Interviewer: What is the target, and where does the binder sit?

Designer: It is a head-tail connector protein from Lactobacillales, or possibly one domain of it. The binder, a nanobody, is modelled against a mostly helical surface that mixes hydrophobic and acidic side chains.

Interviewer: The target sequence is: MLRPDVVQQLKARMRISHDSEDEYLDSLITASFAYLKRRCGDFSIDDIDENYVGKELVLERAKYTYEGNLEYFDENYQMMIHALSFDLGVEANEETL

The starting nanobody is: QVQLQESGGGSVQAGGSLTLSCAASGYLSEYYLTGWFRQAPGKENEGVAAIRGSNGRTTYADSVKGRFTISRDNAKDTVYLRMNSLKPEDTAIYYCASFDLRVSLASNLLYWGQGTQVTVSS

Folding the sequences together gives this model.
């Protein structure tokens, strides 16, 4: 299992209390992470401060897949995917506020 | 519910300047991303400039880098877009948008203003 802590977060999101599907859930997380990196650019799902949207989208896509609703994910989240892609895909300037 | 109100649009000649304002009814520093998106007739919506709420990092589309400056006034919960050296290709409806994921992605709290027209004539 590649990401046991992320699997536990996904289970909490879906209110799953058993461990019998942990490897399957790990595979859904891995697939969704690969998809969103391809659409939006590189990010980490272990760094909340920089990748909160990316990680949340990965977990939500994994949930959509688990619930049999994957075909609705892009339509429902297209503007959030666009925002993440913009945040990751252009040169950022750090300005003092 | 956060409400966004844009102002500052108008018509200018190429090479001119405008400053857009986006006033929010909530704390913008607590949102993931707040910024400006634009749509020209017959074109896709595109990002222009944005400020990340957590650290104030700014991001710009390549087409506006060096000409546009985004800034934030946290005391007024207002984001500004200073647009210099305007070109006819900058003609669009400019929307202020704020993206809030603190509650839930299932809520997908995405707030758009009504838009403000910017017209740049040659």
């Amino acid at each position: 299992m590649l990401r046991p802590d992320v699997v536990q977060q996904l289970k909490a999101r879906m209110r799953i209390s058993h461990d019998s599907e942990d490897e399957y859930l790990d595979s859904l997380i891995t697939a969704s992470f690969a998809y969103l990196k391809r659409r939006c650019g590189d990010f980490s799902i272990d760094d909340i401060d920089e990748n909160y949207v990316g990680k949340e989208l990965v977990l939500e896509r994994a949930k959509y897949t688990y619930e049999g609703n994957l075909e609705y994910f892009d339509e429902n989240y297209q503007m959030m995917i666009h925002a993440l892609s913009f945040d990751l895909g252009v040169e950022a300037n750090e300005e003092t506020l | 519910q956060v409400q966004l109100q844009e102002s500052g649009g108008g018509s200018v000649q190429a090479g001119g300047s405008l400053t857009l304002s986006c006033a929010a009814s909530g704390y913008l520093s607590e949102y993931y991303l707040t910024g400006w998106f634009r749509q020209a007739p017959g074109k896709e919506n595109e990002g222009v400039a944005a400020i990340r709420g957590s650290n104030g990092r700014t991001t710009y589309a390549d087409s506006v880098k060096g000409r546009f400056t985004i800034s934030r006034d946290n005391a007024k919960d207002t984001v500004y877009l200073r647009m210099n050296s305007l070109k006819p290709e900058d003609t669009a409806i400019y929307y202020c948008a704020s993206f809030d994921l603190r509650v839930s992605l299932a809520s997908n709290l995405l707030y758009w203003g009504q838009g403000t027209q910017v017209t740049v004539s040659s």

How should we read the trials?

Designer: All structures and binding effects here come from computation, not measurement. Each trial edits the incumbent, the best nanobody so far. Numbering is sequential along each chain and follows no antibody scheme.

Interviewer: The first trial pairs R57->W in CDR2 with L101->F in CDR3. R57 touches target E94, while L101 rests against target Y52 and V53, its backbone hydrogen-bonded to Y52.

Designer: The pair ranks lower than the start. The variant cannot be placed reliably, so its contacts are unknown. Either larger ring might fit poorly, but their effects cannot be separated.

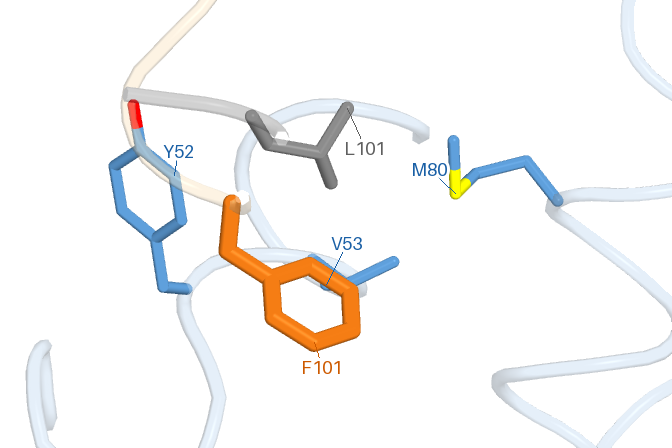
L101->F, overlaid on the earlier pose near target Y52, V53 and M80, with the old side chain gray, the new one orange and target residues blue. Each close-up shows one of several predicted models, with close polar atoms joined by dashes; some don't hold up in repeat predictions, and the text doesn't count them.

Interviewer: What about R52->F? This CDR2 arginine forms a salt bridge with target D87.

Designer: It is predicted to weaken binding, and no dependable pose emerges. Phenylalanine cannot pair with a carboxylate, so losing the bridge is a plausible cause.

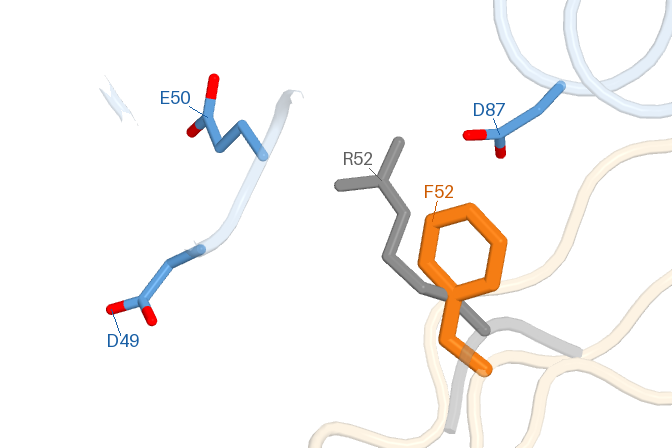
R52->F, overlaid on the earlier pose near target D49, E50 and D87.

Interviewer: Next is T58->L in CDR2, where threonine only grazes target N93 and E95.

Designer: The calculation favors it, and it becomes the incumbent. Leucine makes no lasting target contact, but the pose shifts: binder N45 hydrogen-bonds to target H82, and binder R52 adds a salt bridge to target E50. The benefit therefore seems indirect.

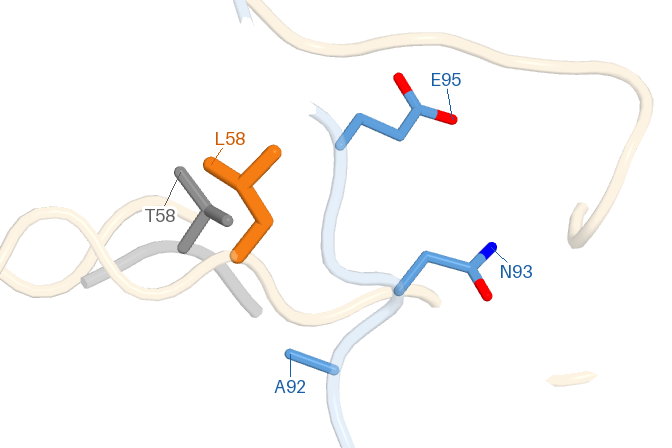
T58->L beside target A92, N93 and E95.

Interviewer: And L58->S, replacing that noncontacting leucine with something small and polar?

Designer: That is a poorer predicted binder, so leucine stays. Serine skims target V90 and the nanobody shifts. Binder R52 trades target E50 for E91, while binder N45 loses its bond to target H82 and binder Y32 leaves target V53. New packing elsewhere apparently fails to compensate. Position 58 may influence how the whole binder sits.

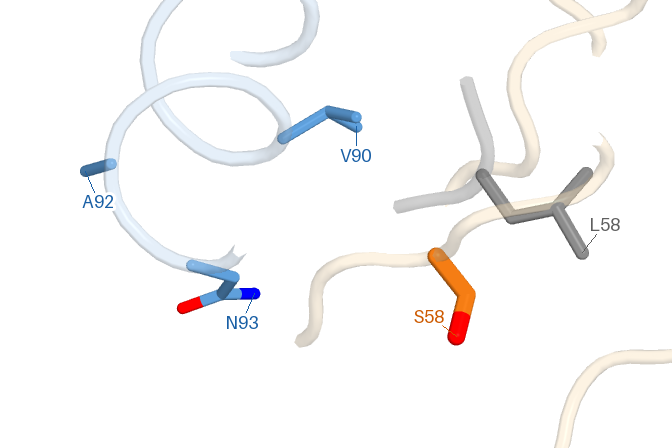
L58->S beside target V90, A92 and N93.

Interviewer: In CDR3, D100 lies against target Y52 and hydrogen-bonds to it. What does D100->N do?

Designer: It ranks about the same, and the incumbent stays. Asparagine preserves both interactions, suggesting that this contact does not need a negative charge.

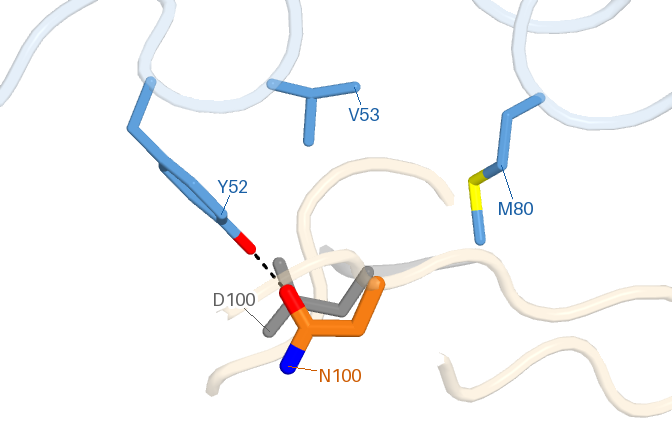
D100->N with target Y52, V53 and M80.

Interviewer: Now N55->D in CDR2 comes with L109->R in CDR3. The old residues lightly brush target E50 and M80, respectively.

Designer: Together they are inferior by the score. R109 settles against target M80, D55 has no stable contact, and the shifted pose loses the bridge from binder R52 to target E50. An added acid near E50 could be repelled, though neither edit is tested alone.

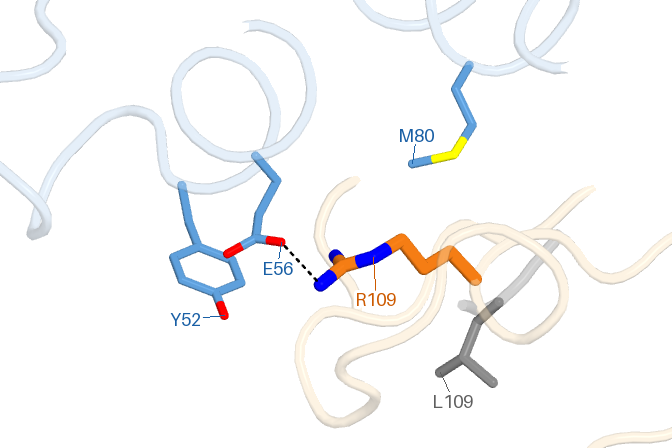
L109->R with target Y52, E56 and M80.

Interviewer: How does R52->V fare, with the arginine now bridging target E50 and D87?

Designer: It ranks far lower, with no trustworthy placement. A short, uncharged valine can replace neither salt bridge, which probably explains the drop.

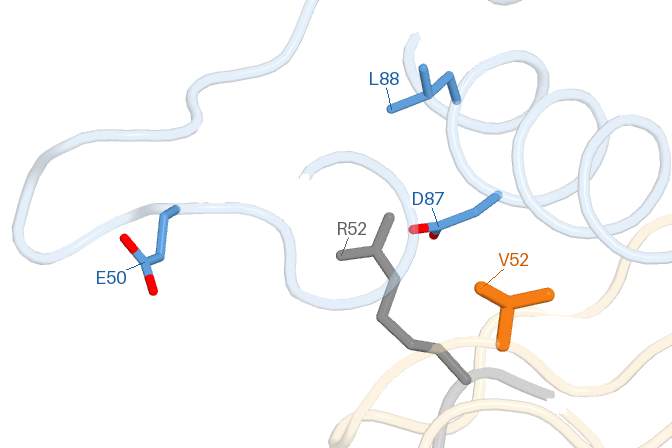
R52->V near target E50, D87 and L88.

Interviewer: Take L33->E, T59->I and D100->S together. L33 in CDR1 contacts target A83 and D87, T59 in CDR2 meets target F86, and D100 bonds to target Y52.

Designer: The calculation disfavors the combination. I59 keeps target F86 and adds V90, but E33 puts a negative charge beside target D87, and S100 loses the bond to target Y52. As the pose moves, CDR3 gains backbone hydrogen bonds while binder Y32 loses its hold on target V53 and D87. Charge repulsion is a reasonable suspect among several.

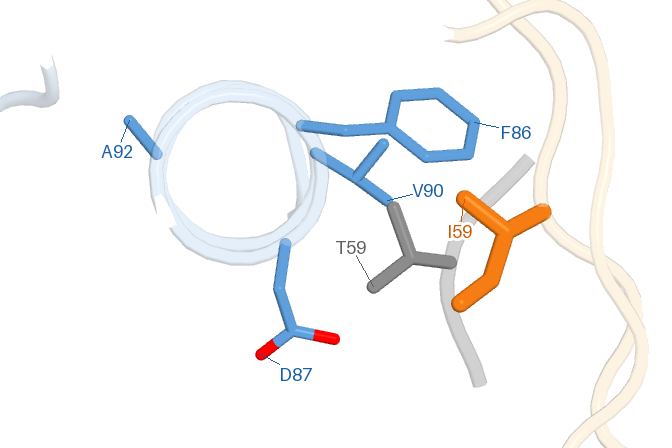
T59->I with target F86, D87, V90 and A92.

Interviewer: What happens with S54->Y? This CDR2 serine hardly reaches target E50.

Designer: Binding is predicted to weaken greatly, and the pose is unresolved. The faint original contact doesn't explain that, although tyrosine may be too bulky for this part of the loop.

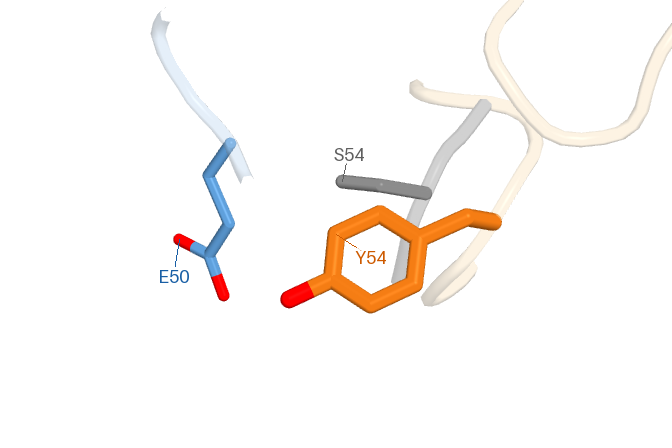
S54->Y, overlaid on the earlier pose near target E50.

Interviewer: Another trial combines Y32->A, T59->W and R102->W. Y32 in CDR1 touches target V53, L84 and D87, hydrogen-bonding to D87. T59 meets target F86, and R102 in CDR3 leans on target Y52.

Designer: This is a far poorer predicted binder, with no reliable model of the complex. Alanine would remove the ring's packing and the tryptophans could crowd their neighbors, but no single edit can be blamed.

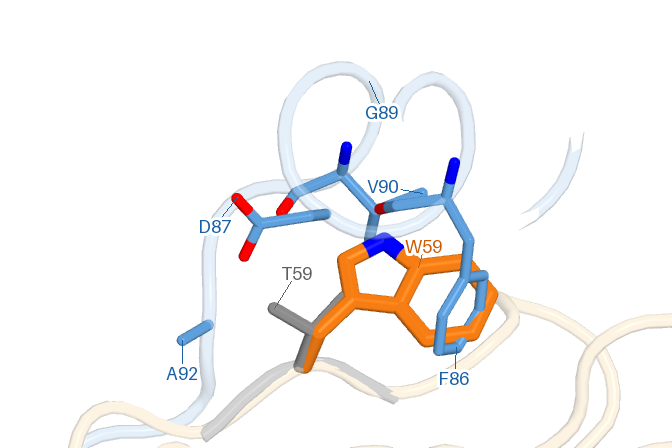
T59->W, overlaid on the earlier pose near target F86, D87 and V90.

Interviewer: What of V103->T and L110->E, both in CDR3? V103 bonds through its backbone to target E56, and L110 rests on target M79.

Designer: The pair ranks higher, and both edits carry forward. T103 hydrogen-bonds to target E56, E110 still lies against target M79, and binder N55 gains a bond to target E50. Threonine resembles valine in shape but adds a hydroxyl, which may suit an acidic neighbor, while glutamate's methylene groups can preserve packing. Either edit could be responsible.

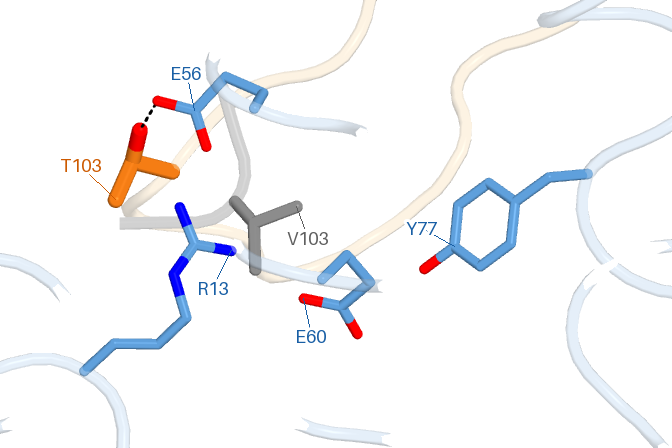
V103->T among target R13, E56, E60 and Y77.

Interviewer: Then comes R57->Y, with the arginine now just grazing target E91.

Designer: Predicted binding is essentially unchanged, so arginine stays. Tyrosine finds no persistent partner, as one might expect at the interface's edge.

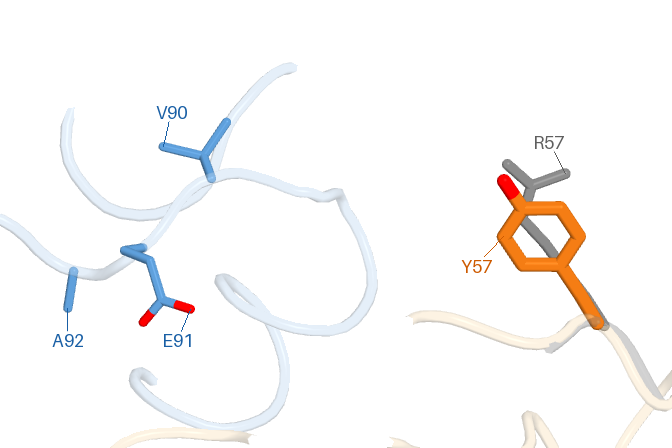
R57->Y near target V90, E91 and A92.

Interviewer: F99 in CDR3 nestles against target M79, M80 and A83. What about F99->Y?

Designer: It is strongly disfavored by the calculation, and the placement becomes uncertain. The only addition is a hydroxyl, so this hydrophobic patch probably lacks either the room or a hydrogen-bond partner for it.

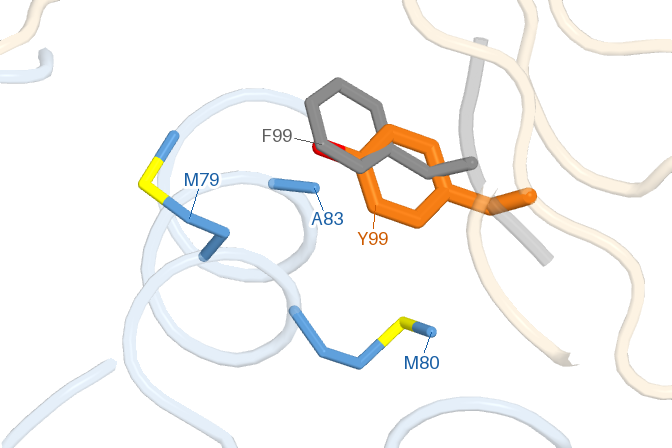
F99->Y with target M79, M80 and A83.

Interviewer: Consider E30->D and Y32->W in CDR1, plus L109->R. E30 brushes target Y52, and L109 brushes target M80. Y32 contacts target Y52, V53 and D87, with a hydrogen bond to D87.

Designer: The set is superior by the score and becomes the incumbent. W32 gives up that hydrogen bond but keeps the packing and extends it to target M80, A83 and L84. D30 has no consistent contact, and R109 only skims target M80. Binder T103 gains a backbone bond to target E56, while binder N55 loses its bond to target E50. The broader ring is the likeliest contributor, though it is not isolated.

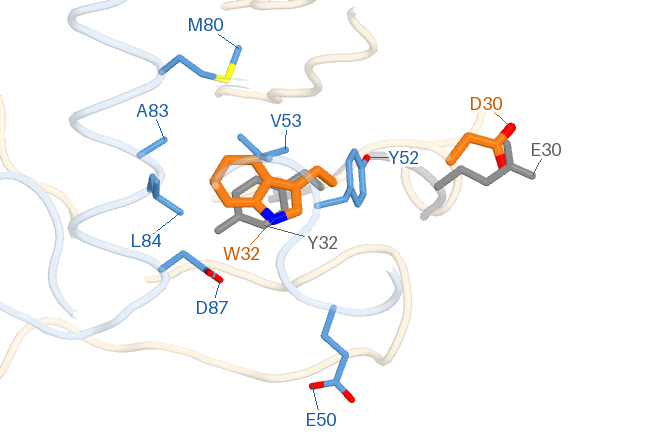
Y32->W and E30->D with target Y52, V53, M80, A83, L84 and D87.

Interviewer: Next are R52->H, F99->I and E110->K. R52 now hydrogen-bonds to target N51 and the backbone of E50, and bridges to D87. F99 covers target M79, M80 and A83, and E110 touches target M79.

Designer: The variant ranks far lower and has no credible pose. Histidine is shorter than arginine and mostly neutral, isoleucine lacks the flat ring, and lysine reverses a charge. Any of these might contribute.

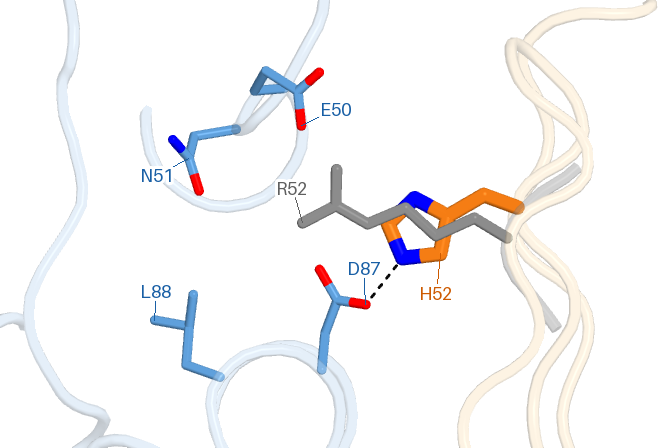
R52->H near target E50, N51, D87 and L88.

Interviewer: And L33->V, R52->K and T103->R? L33 meets target A83 and D87, R52 holds target E50, N51 and D87, and T103 hydrogen-bonds to target R13 and E56.

Designer: They are predicted to weaken binding sharply, leaving no pose to trust. Lysine keeps the charge but lacks arginine's fan of hydrogen-bond donors, valine has less reach, and R103 could be repelled by target R13. These remain inferences about a combined change.

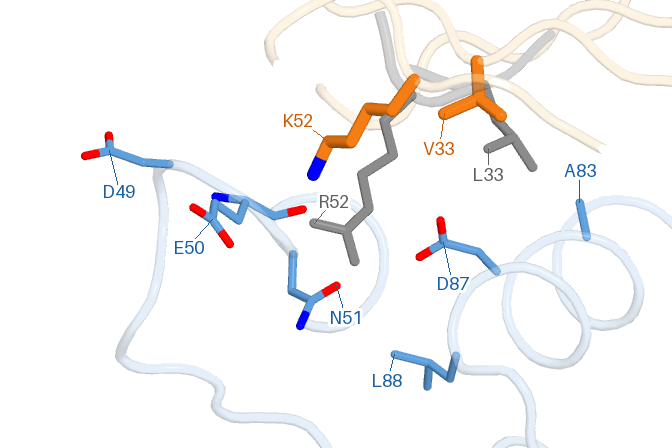
R52->K and L33->V, overlaid on the earlier pose near target E50, N51, A83 and D87.

Interviewer: What about W32->Y with D100->N? W32 spans target Y52, V53, M80, A83, L84 and D87, and D100 bonds to target Y52.

Designer: That is far inferior by the score. The pose shifts, Y32 makes no sustained contact, and N100 merely grazes target V53 and M80. Binder L101 loses its packing against target E56, L57 and Y77, although CDR3 picks up other contacts. Since D100->N was neutral earlier, losing tryptophan looks more important. However, tyrosine made good contacts in earlier designs, so the surrounding edits probably matter too.

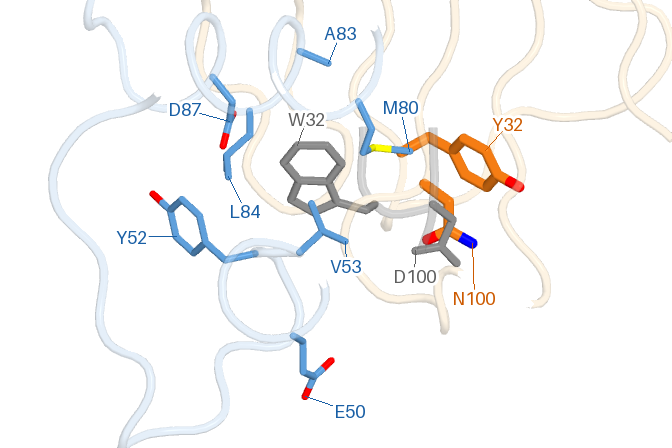
W32->Y and D100->N with target Y52, V53, M80, A83, L84 and D87.

Interviewer: Which design comes out best overall?

Designer: The one carrying E30->D, Y32->W, T58->L, V103->T, L109->R and L110->E. It ranks far higher than the start, and its interface is confidently predicted. Its sequence is: QVQLQESGGGSVQAGGSLTLSCAASGYLSDYWLTGWFRQAPGKENEGVAAIRGSNGRLTYADSVKGRFTISRDNAKDTVYLRMNSLKPEDTAIYYCASFDLRTSLASNREYWGQGTQVTVSS

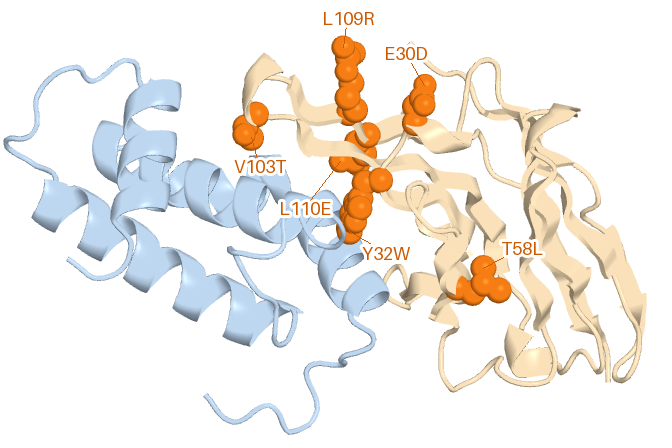
The final complex, with the target pale blue, the binder pale orange and side chains that differ from the start as orange spheres.

Interviewer: So what does this target want from a binder?

Designer: The predictions favor hydrophobic cover along the target helix from M79 to D87. The binder supplies a broad aromatic at 32, leucine at 33 and phenylalanine at 99. Its framework F37 and W112 add packing, while its A50 and T59 meet target F86 and its L101 lies among target V53, L57, Y77 and M80.

Around that core, they favor matched polar groups: arginine at binder 52 for target E50, N51 and D87, a hydrogen-bonding side chain at 100 for target Y52, and probably a small hydroxyl-bearing one at 103 for target R13 and E56. Leucine at binder 58 appears to help indirectly.

They disfavor hydrophobic replacements for binder R52, serine at 58, and tyrosine at 54 or 99. Less certainly, because the evidence comes from combined edits, they also disfavor shrinking binder 32 or placing acids at 33 and 55, beside the target's own carboxylates.